Mutating an antibody Fv against a transthyretin-like protein

The target is a transthyretin-like family protein from Trichinellida: MRFRVFILFTLTIIHTITPSEGRTRCVKAIGKLICKANATHAVDVEIELFDDDGFLNPDDQMGWTTSNDDGTFHVEGCGYDFLSDPDPYLKIWHACGGGSHRYYRTPIQMIFQPEVNDFGEIVLDQE

The starting Fv, with VH and VL each numbered sequentially: VH: EVQLVESGGGLVQPGGSLRLSCAASGFIFSLYIMHWVRQAPGKGLEWVAYINTYDGKTSYADSVKGRFTISADTSKNTAYLQMNSLRAEDTAVYYCARTDVGTPKVFDYWGQGTLVTVSS VL: DIQMTQSPSSLSASVGDRVTITCRASQSIDDKLAWYQQKPGKAPKLLIYSADTLQSGVPSRFSGSRSGTDFTLTISSLQPEDFATYYCQQTSIRPFTFGQGTKVEIK

Modelled complex:
Amino acid sequence: MRFRVFILFTLTIIHTITPSEGRTRCVKAIGKLICKANATHAVDVEIELFDDDGFLNPDDQMGWTTSNDDGTFHVEGCGYDFLSDPDPYLKIWHACGGGSHRYYRTPIQMIFQPEVNDFGEIVLDQE
Amino acid sequence: EVQLVESGGGLVQPGGSLRLSCAASGFIFSLYIMHWVRQAPGKGLEWVAYINTYDGKTSYADSVKGRFTISADTSKNTAYLQMNSLRAEDTAVYYCARTDVGTPKVFDYWGQGTLVTVSS
Amino acid sequence: DIQMTQSPSSLSASVGDRVTITCRASQSIDDKLAWYQQKPGKAPKLLIYSADTLQSGVPSRFSGSRSGTDFTLTISSLQPEDFATYYCQQTSIRPFTFGQGTKVEIK
């Protein structure tokens, strides 16, 4: 009786902390793109939410959206890392100031749902 | 087993309207961008429109802007293409395709296509 | 809009030949290029994405490469089942344009 109750309790704990919840994390990322040179270059810009999988592993894209008419955006996605949380960051595919499209890459910010991961104002042509 | 099934094609007169459907299964619909791509008889492929099924954002080719409307019903896992003011040059096989937000801009699955004929 | 210019428009080759198809973008698209195979009466099938990454389940005789805005699809040893029309597509800047296609015929 005592053994079976202990086993059920441990199985329940293992089940509640195993791969379905403990290693999959979701991000709701928000922010605002700024292009000082030309504000219209911050509109309809692609924002990619990534999981940084380390130096030797390819990063996984978790989500994709485009910026609104005022440069604001929100993008959501879920990442899975074996035995760890995802390392979320943003890549912005833009042509602020003209020329060819290029990436702007944010630092990693490890803020997961239910909290909002606010990247603030992102100045694409910052020196 | 990813499946994309187009329906709603047919014969329609110039100036008429038609609504295409793309029923999706075997994947999480809100993690994908749904596209329509068309191919006129004996011709190449032409991208038409997409919808991001999560945030509802859309984009259109200039050739269809103002005449076609892409939409999605996430409760039915279905994308739609409402085609108004149809012209003879809209005659094509219409494919739906998907791109995975986790594998950027990879059109990895296509439906079988549905034929739209615009003729008097 | 970005124009994608394929060459040649068609070619004929024997089984075992090395086949090369080129696609030139009218402006920089980074590596945001895909190759598709389309057989008569069928939907396109993805072969290569990100210019040089082979899609799962695609035979290793297919490969892609990039030099600036010039992109190449290579079939190292042509097989009878490779009779098809091949398309490139850029996914850098909307609208996502396709090349006009290259028809490959087996002699």

All structures and binding outcomes here come from computed models of the complex, not from measurements.

Q: What does VH N52->E/Y54->K/K57->L/V101->E do? In order, the original residues hydrogen-bond to the target at W64, at E76, at T66 and N68, and at Q61.

A: The variant is a far poorer predicted binder, so the starting design remains the parent. It cannot be placed reliably on the target. Disturbing so many hydrogen bonds may be the cause, but no single mutation can be blamed.

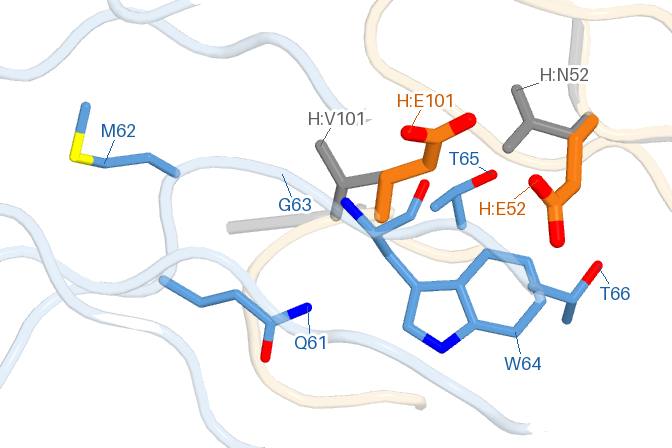
VH V101->E/N52->E overlaid on the parent's pose near target Q61 to T66, with old side chains gray, new ones orange and target residues blue. These views use one predicted model apiece and draw its polar contacts as dashes; a bond that most other predictions lack is treated as absent in the text.

Q: How about VH G102->F with VL K32->E? The glycine grazes target Q61, while the lysine lies against target W93 and hydrogen-bonds to Y103.

A: This is also a much poorer predicted binder, and it is dropped. Its modelled position is too uncertain to show whether added bulk or reversed charge is responsible.

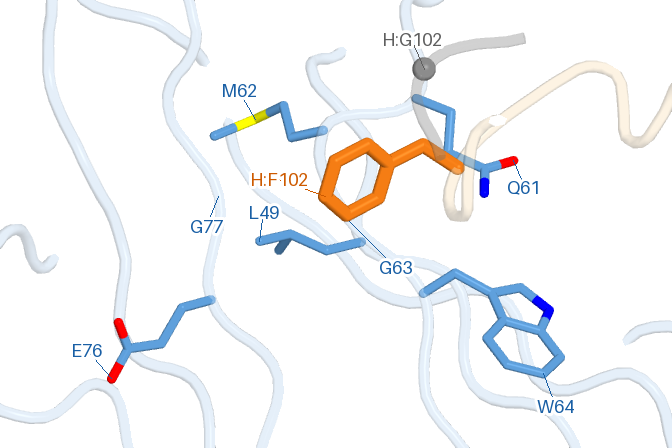
VH G102->F overlaid on the parent's pose near target Q61, W64 and E76.

Q: What follows from VH T103->G with VL I93->V? The threonine has no lasting contact, and the isoleucine rests on target H101.

A: The pair gives a better predicted binder and becomes the parent. Valine keeps the H101 contact, and glycine brushes target Q61. The contacts explain little, though glycine may let CDR-H3 bend more easily.

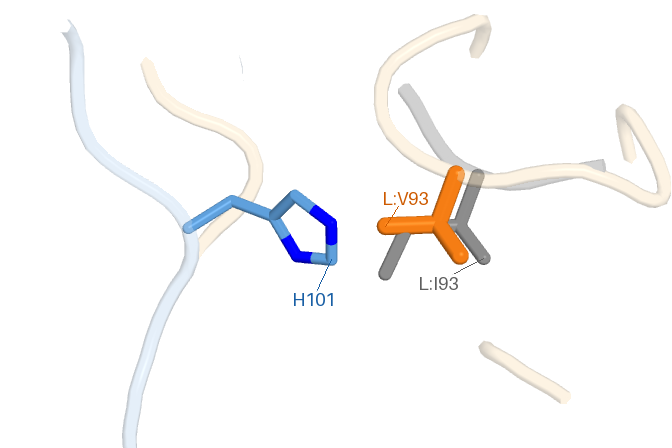
VL I93->V beside target H101.

Q: What if VH K57->R and VL R94->K exchange basic side chains? The lysine hydrogen-bonds to target T66 and N68. The arginine forms salt bridges with target D44 and E46 and bonds to the D44 backbone.

A: The result is a poorer predicted binder, and the parent stays. VH R57 reaches target D44, T66, S67 and N68, but VL K94 keeps only the D44 salt bridge. Lysine's single amine probably cannot replace a guanidinium group spanning two acids.

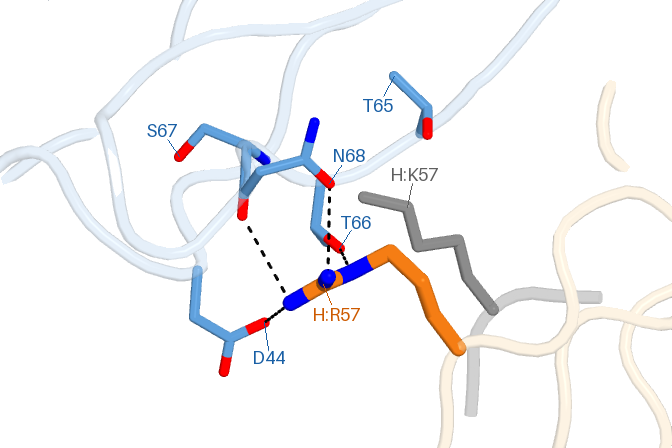
VH K57->R with target D44 and T65 to N68.

Q: What comes of VH V101->L/G102->F with VL K32->E/S92->P? Both VH residues touch target Q61, the valine by a backbone hydrogen bond. The lysine contacts target W93 and Y103, and the serine backbone bonds to W93.

A: A far better predicted binder emerges, in a shifted pose, and is the new parent. VH L101 pairs backbone to backbone with target W64, which VH T99 and D100 also engage. VH F102 lies on target E76, while VH N52 and Y54 lose their bonds. VL E32 forms a salt bridge with target K91 despite the nearby acid E48, and hydrogen-bonds to W93, against which VL P92 rests. VH G102->F and VL K32->E fared badly as a pair earlier, so their value seems to depend on the surrounding residues and the pose.

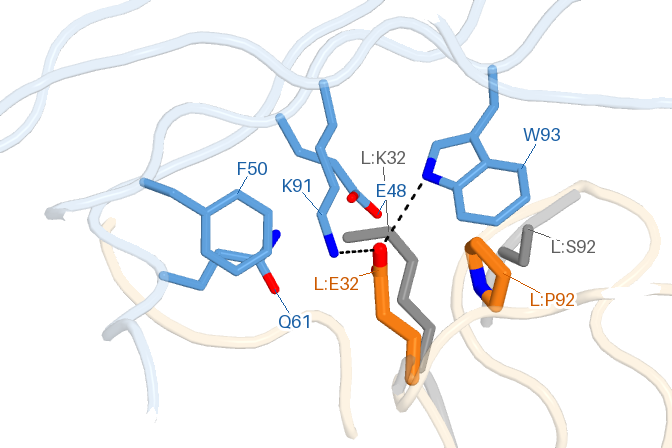
VL K32->E/S92->P near target E48, K91 and W93, with the old binder overlaid on the new pose.

Q: How does VH I33->Y/G103->V fare? The isoleucine sits against target W64, and the glycine skims target Q61 to W64.

A: It is a much poorer predicted binder and is set aside. Tyrosine adds a hydrogen bond to the W64 backbone, but VH T99, D100 and L101 all lose their hold on that residue. Either larger side chain could be displacing CDR-H3.

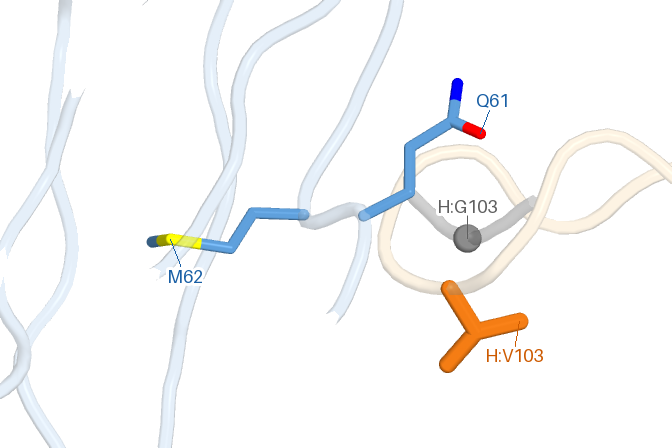
VH G103->V beside target Q61 and M62.

Q: And VH P104->V with VL F96->Y? The proline lightly touches target Q61, and the phenylalanine has no consistent target partner.

A: Predicted binding is about the same, so the parent is kept. Valine stays marginal, while tyrosine hydrogen-bonds to target E46. That gain may be offset by lost packing of VH Y50 and T99 against target W64, and of VH K105 against target E48.

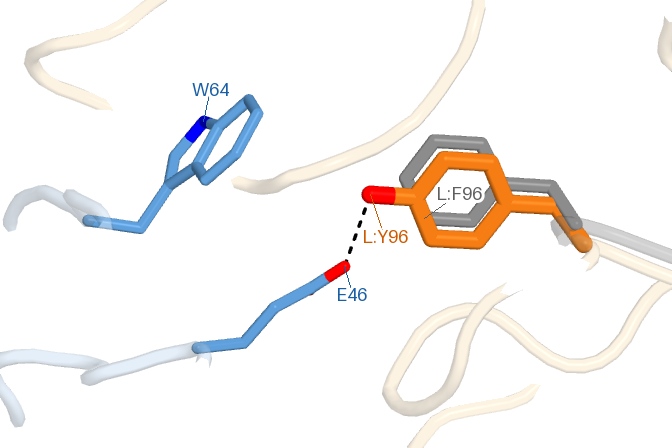
VL F96->Y with target E46 and W64.

Q: What happens with VH F102->I and VL E32->Y? The phenylalanine lies on target E76, and the glutamate engages target K91 and W93.

A: They make a far poorer predicted binder, and neither is kept. Tyrosine hydrogen-bonds to target E48 but gives up the K91 salt bridge, and isoleucine leaves E76. VH residues 99 to 101 also release target W64, which likely adds to the cost.

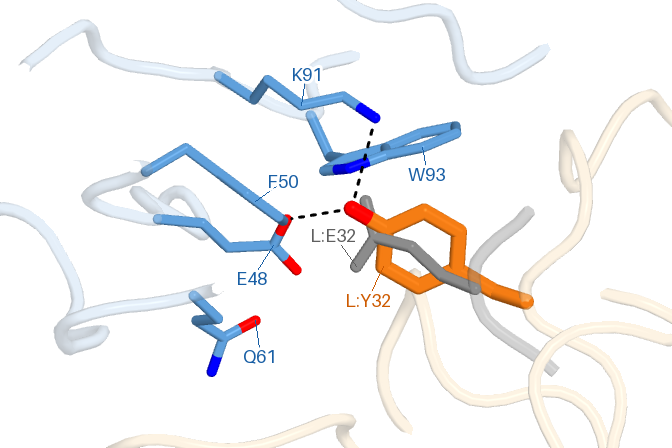
VL E32->Y among target E48, K91 and W93.

Q: What does VH F102->Y/G103->N change? In the parent, the ring meets target E76 and the glycine skims target Q61 to W64.

A: This variant is a poorer predicted binder and is dropped. Tyrosine covers target E76 and G77, asparagine makes only faint contact, and VH T99 comes away from target W64. Losing glycine's flexibility may matter, though the pair does not isolate it.

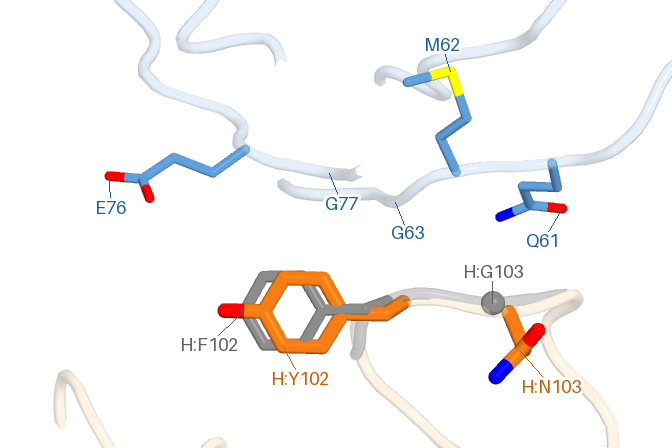
VH F102->Y/G103->N near target Q61, E76 and G77.

Q: What about VH Y50->S/F102->I/K105->L with VL P92->G? The tyrosine, phenylalanine and proline rest on target W64, E76 and W93 respectively. The lysine bridges target E46 and E48 and touches W64.

A: The combination is a much poorer predicted binder, leaving the parent in place. The pose moves, with isoleucine still at E76, leucine and glycine at W64, and serine without a partner. The lost salt bridges and the lost W64 contacts of VH residues 99 to 101 are plausible causes.

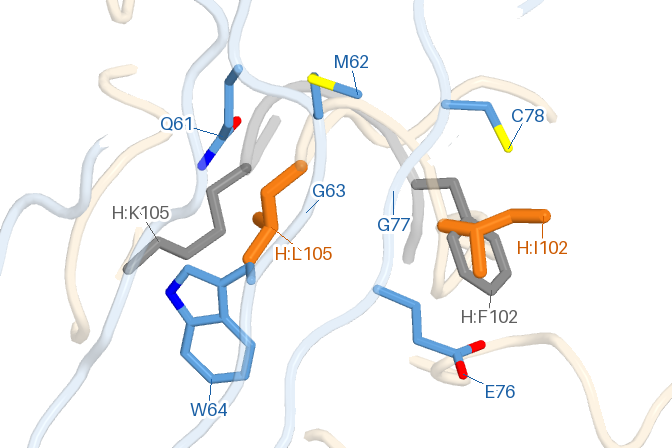
VH F102->I/K105->L near target Q61, W64, E76 and G77.

Q: How do VH F102->S and VL E32->R fare together? The phenylalanine contacts target E76, while the glutamate bonds to target K91 and W93, close to E48.

A: They yield a poorer predicted binder and are not carried forward. Arginine pairs with E48 but faces the positive K91 and leaves W93. Serine bonds to the target M62 backbone, and VH residues 99 to 101 lose target W64. The charge reversal appears to trade one repulsion for another.

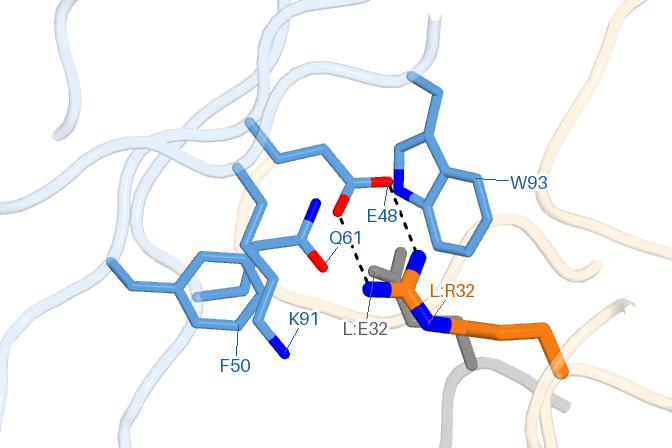
VL E32->R among target E48, K91 and W93.

Q: What if VL E32->R comes with VH T53->G/T99->I/P104->V instead? The glutamate holds target K91 and W93. VH T53 has no stable contact, VH T99 touches target W64, and VH P104 grazes target Q61.

A: This one is a far poorer predicted binder, and the parent stands. The mutated VH positions keep similar contacts. Arginine again takes target E48 in place of K91 and W93, and VL D30 also loses W93. Both arginine variants thus suggest that glutamate suits this site better.

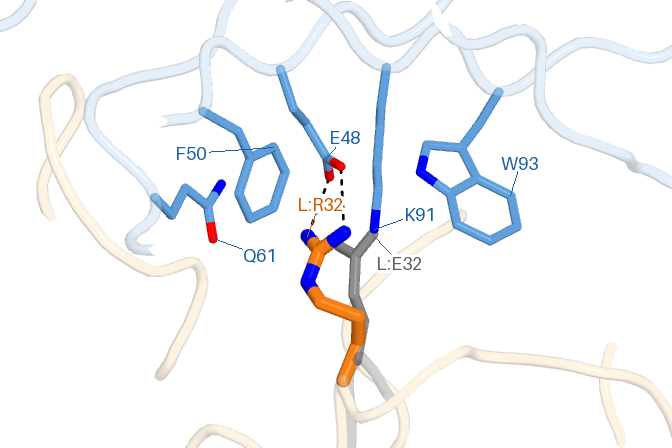
VL E32->R with target E48, F50, K91 and W93.

Q: What is the effect of VH I33->T with VL D52->S? The isoleucine lies against target W64, and the aspartate makes no lasting contact.

A: The variant is a better predicted binder and takes over as parent. Threonine still meets W64, VH L101 now packs there too, and serine brushes target P58. A smaller residue at VH 33 may let CDR-H3 settle closer, though removing the VL charge could also contribute.

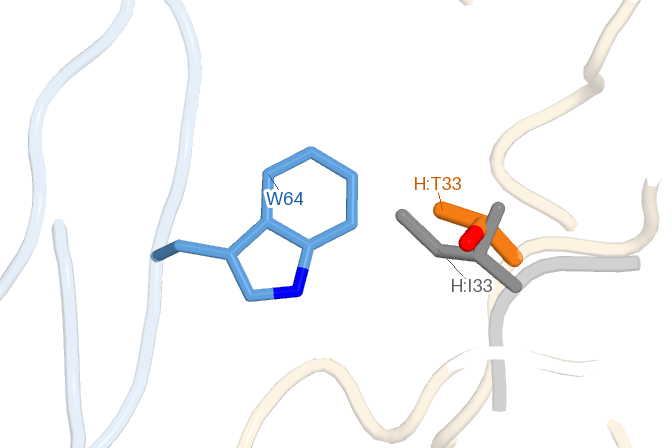
VH I33->T beside target W64.

Q: Where does VH P104->A/K105->F lead? The proline grazes target Q61. The lysine bridges target E46 and E48 and also contacts W64 and Q61.

A: It gives a much poorer predicted binder, which is discarded. In a shifted pose, phenylalanine lies on W64 while VH T33 and T99 leave it, and the alanine backbone bonds to Q61. As with leucine earlier, a neutral side chain probably cannot replace lysine between two acids.

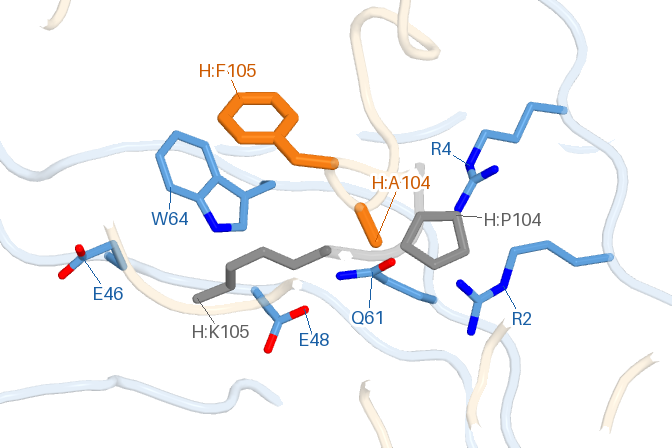
VH P104->A/K105->F near target E46, E48, Q61 and W64.

Q: What does VL D31->Y/P92->I do? The aspartate forms a salt bridge with target K91, and the proline rests on target W93.

A: A poorer predicted binder results, so the parent is retained. Tyrosine finds no steady partner. Isoleucine still touches W93, but VL D30 loses its packing there and VL E32 its hydrogen bond. The missing charge, a disturbed fit around W93, or both could account for it.

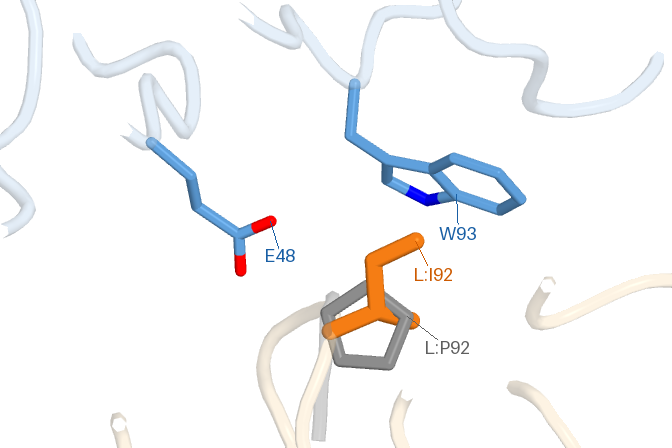
VL P92->I beside target E48 and W93.

The best design overall, a far better predicted binder than the start, carries VH I33->T/V101->L/G102->F/T103->G and VL K32->E/D52->S/S92->P/I93->V: VH: EVQLVESGGGLVQPGGSLRLSCAASGFIFSLYTMHWVRQAPGKGLEWVAYINTYDGKTSYADSVKGRFTISADTSKNTAYLQMNSLRAEDTAVYYCARTDLFGPKVFDYWGQGTLVTVSS VL: DIQMTQSPSSLSASVGDRVTITCRASQSIDDELAWYQQKPGKAPKLLIYSASTLQSGVPSRFSGSRSGTDFTLTISSLQPEDFATYYCQQTPVRPFTFGQGTKVEIK

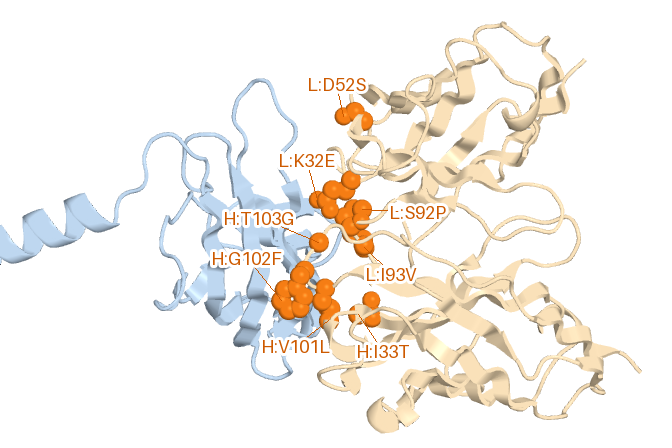
The final complex, with the target pale blue, the binder pale orange and the mutated side chains as orange spheres.

The predictions favor a binder that grips two target tryptophans and complements the nearby charges. Target W64 takes packing from VH T33, Y50, T99 and L101, plus hydrogen bonds from the VH D100 and L101 backbones. In that loop, the models prefer phenylalanine at VH 102, against target E76, and glycine at VH 103. Target W93 takes the compact, nonpolar VL P92 and V93, while the acidic VL D30, D31 and E32 pair with target K91. Target D44, E46 and E48 call for arginine at VL 94 and lysine at VH 105, and VH K57 supplies hydrogen bonds to target T66 and N68.

The models disfavor added bulk at VH 33 and 103, hydrophobic replacements for VH K105, loss of the acids facing target K91, and new contacts that cost the CDR-H3 hydrogen bonds to target W64. Every variant combines mutations, so these preferences for single positions remain inferences.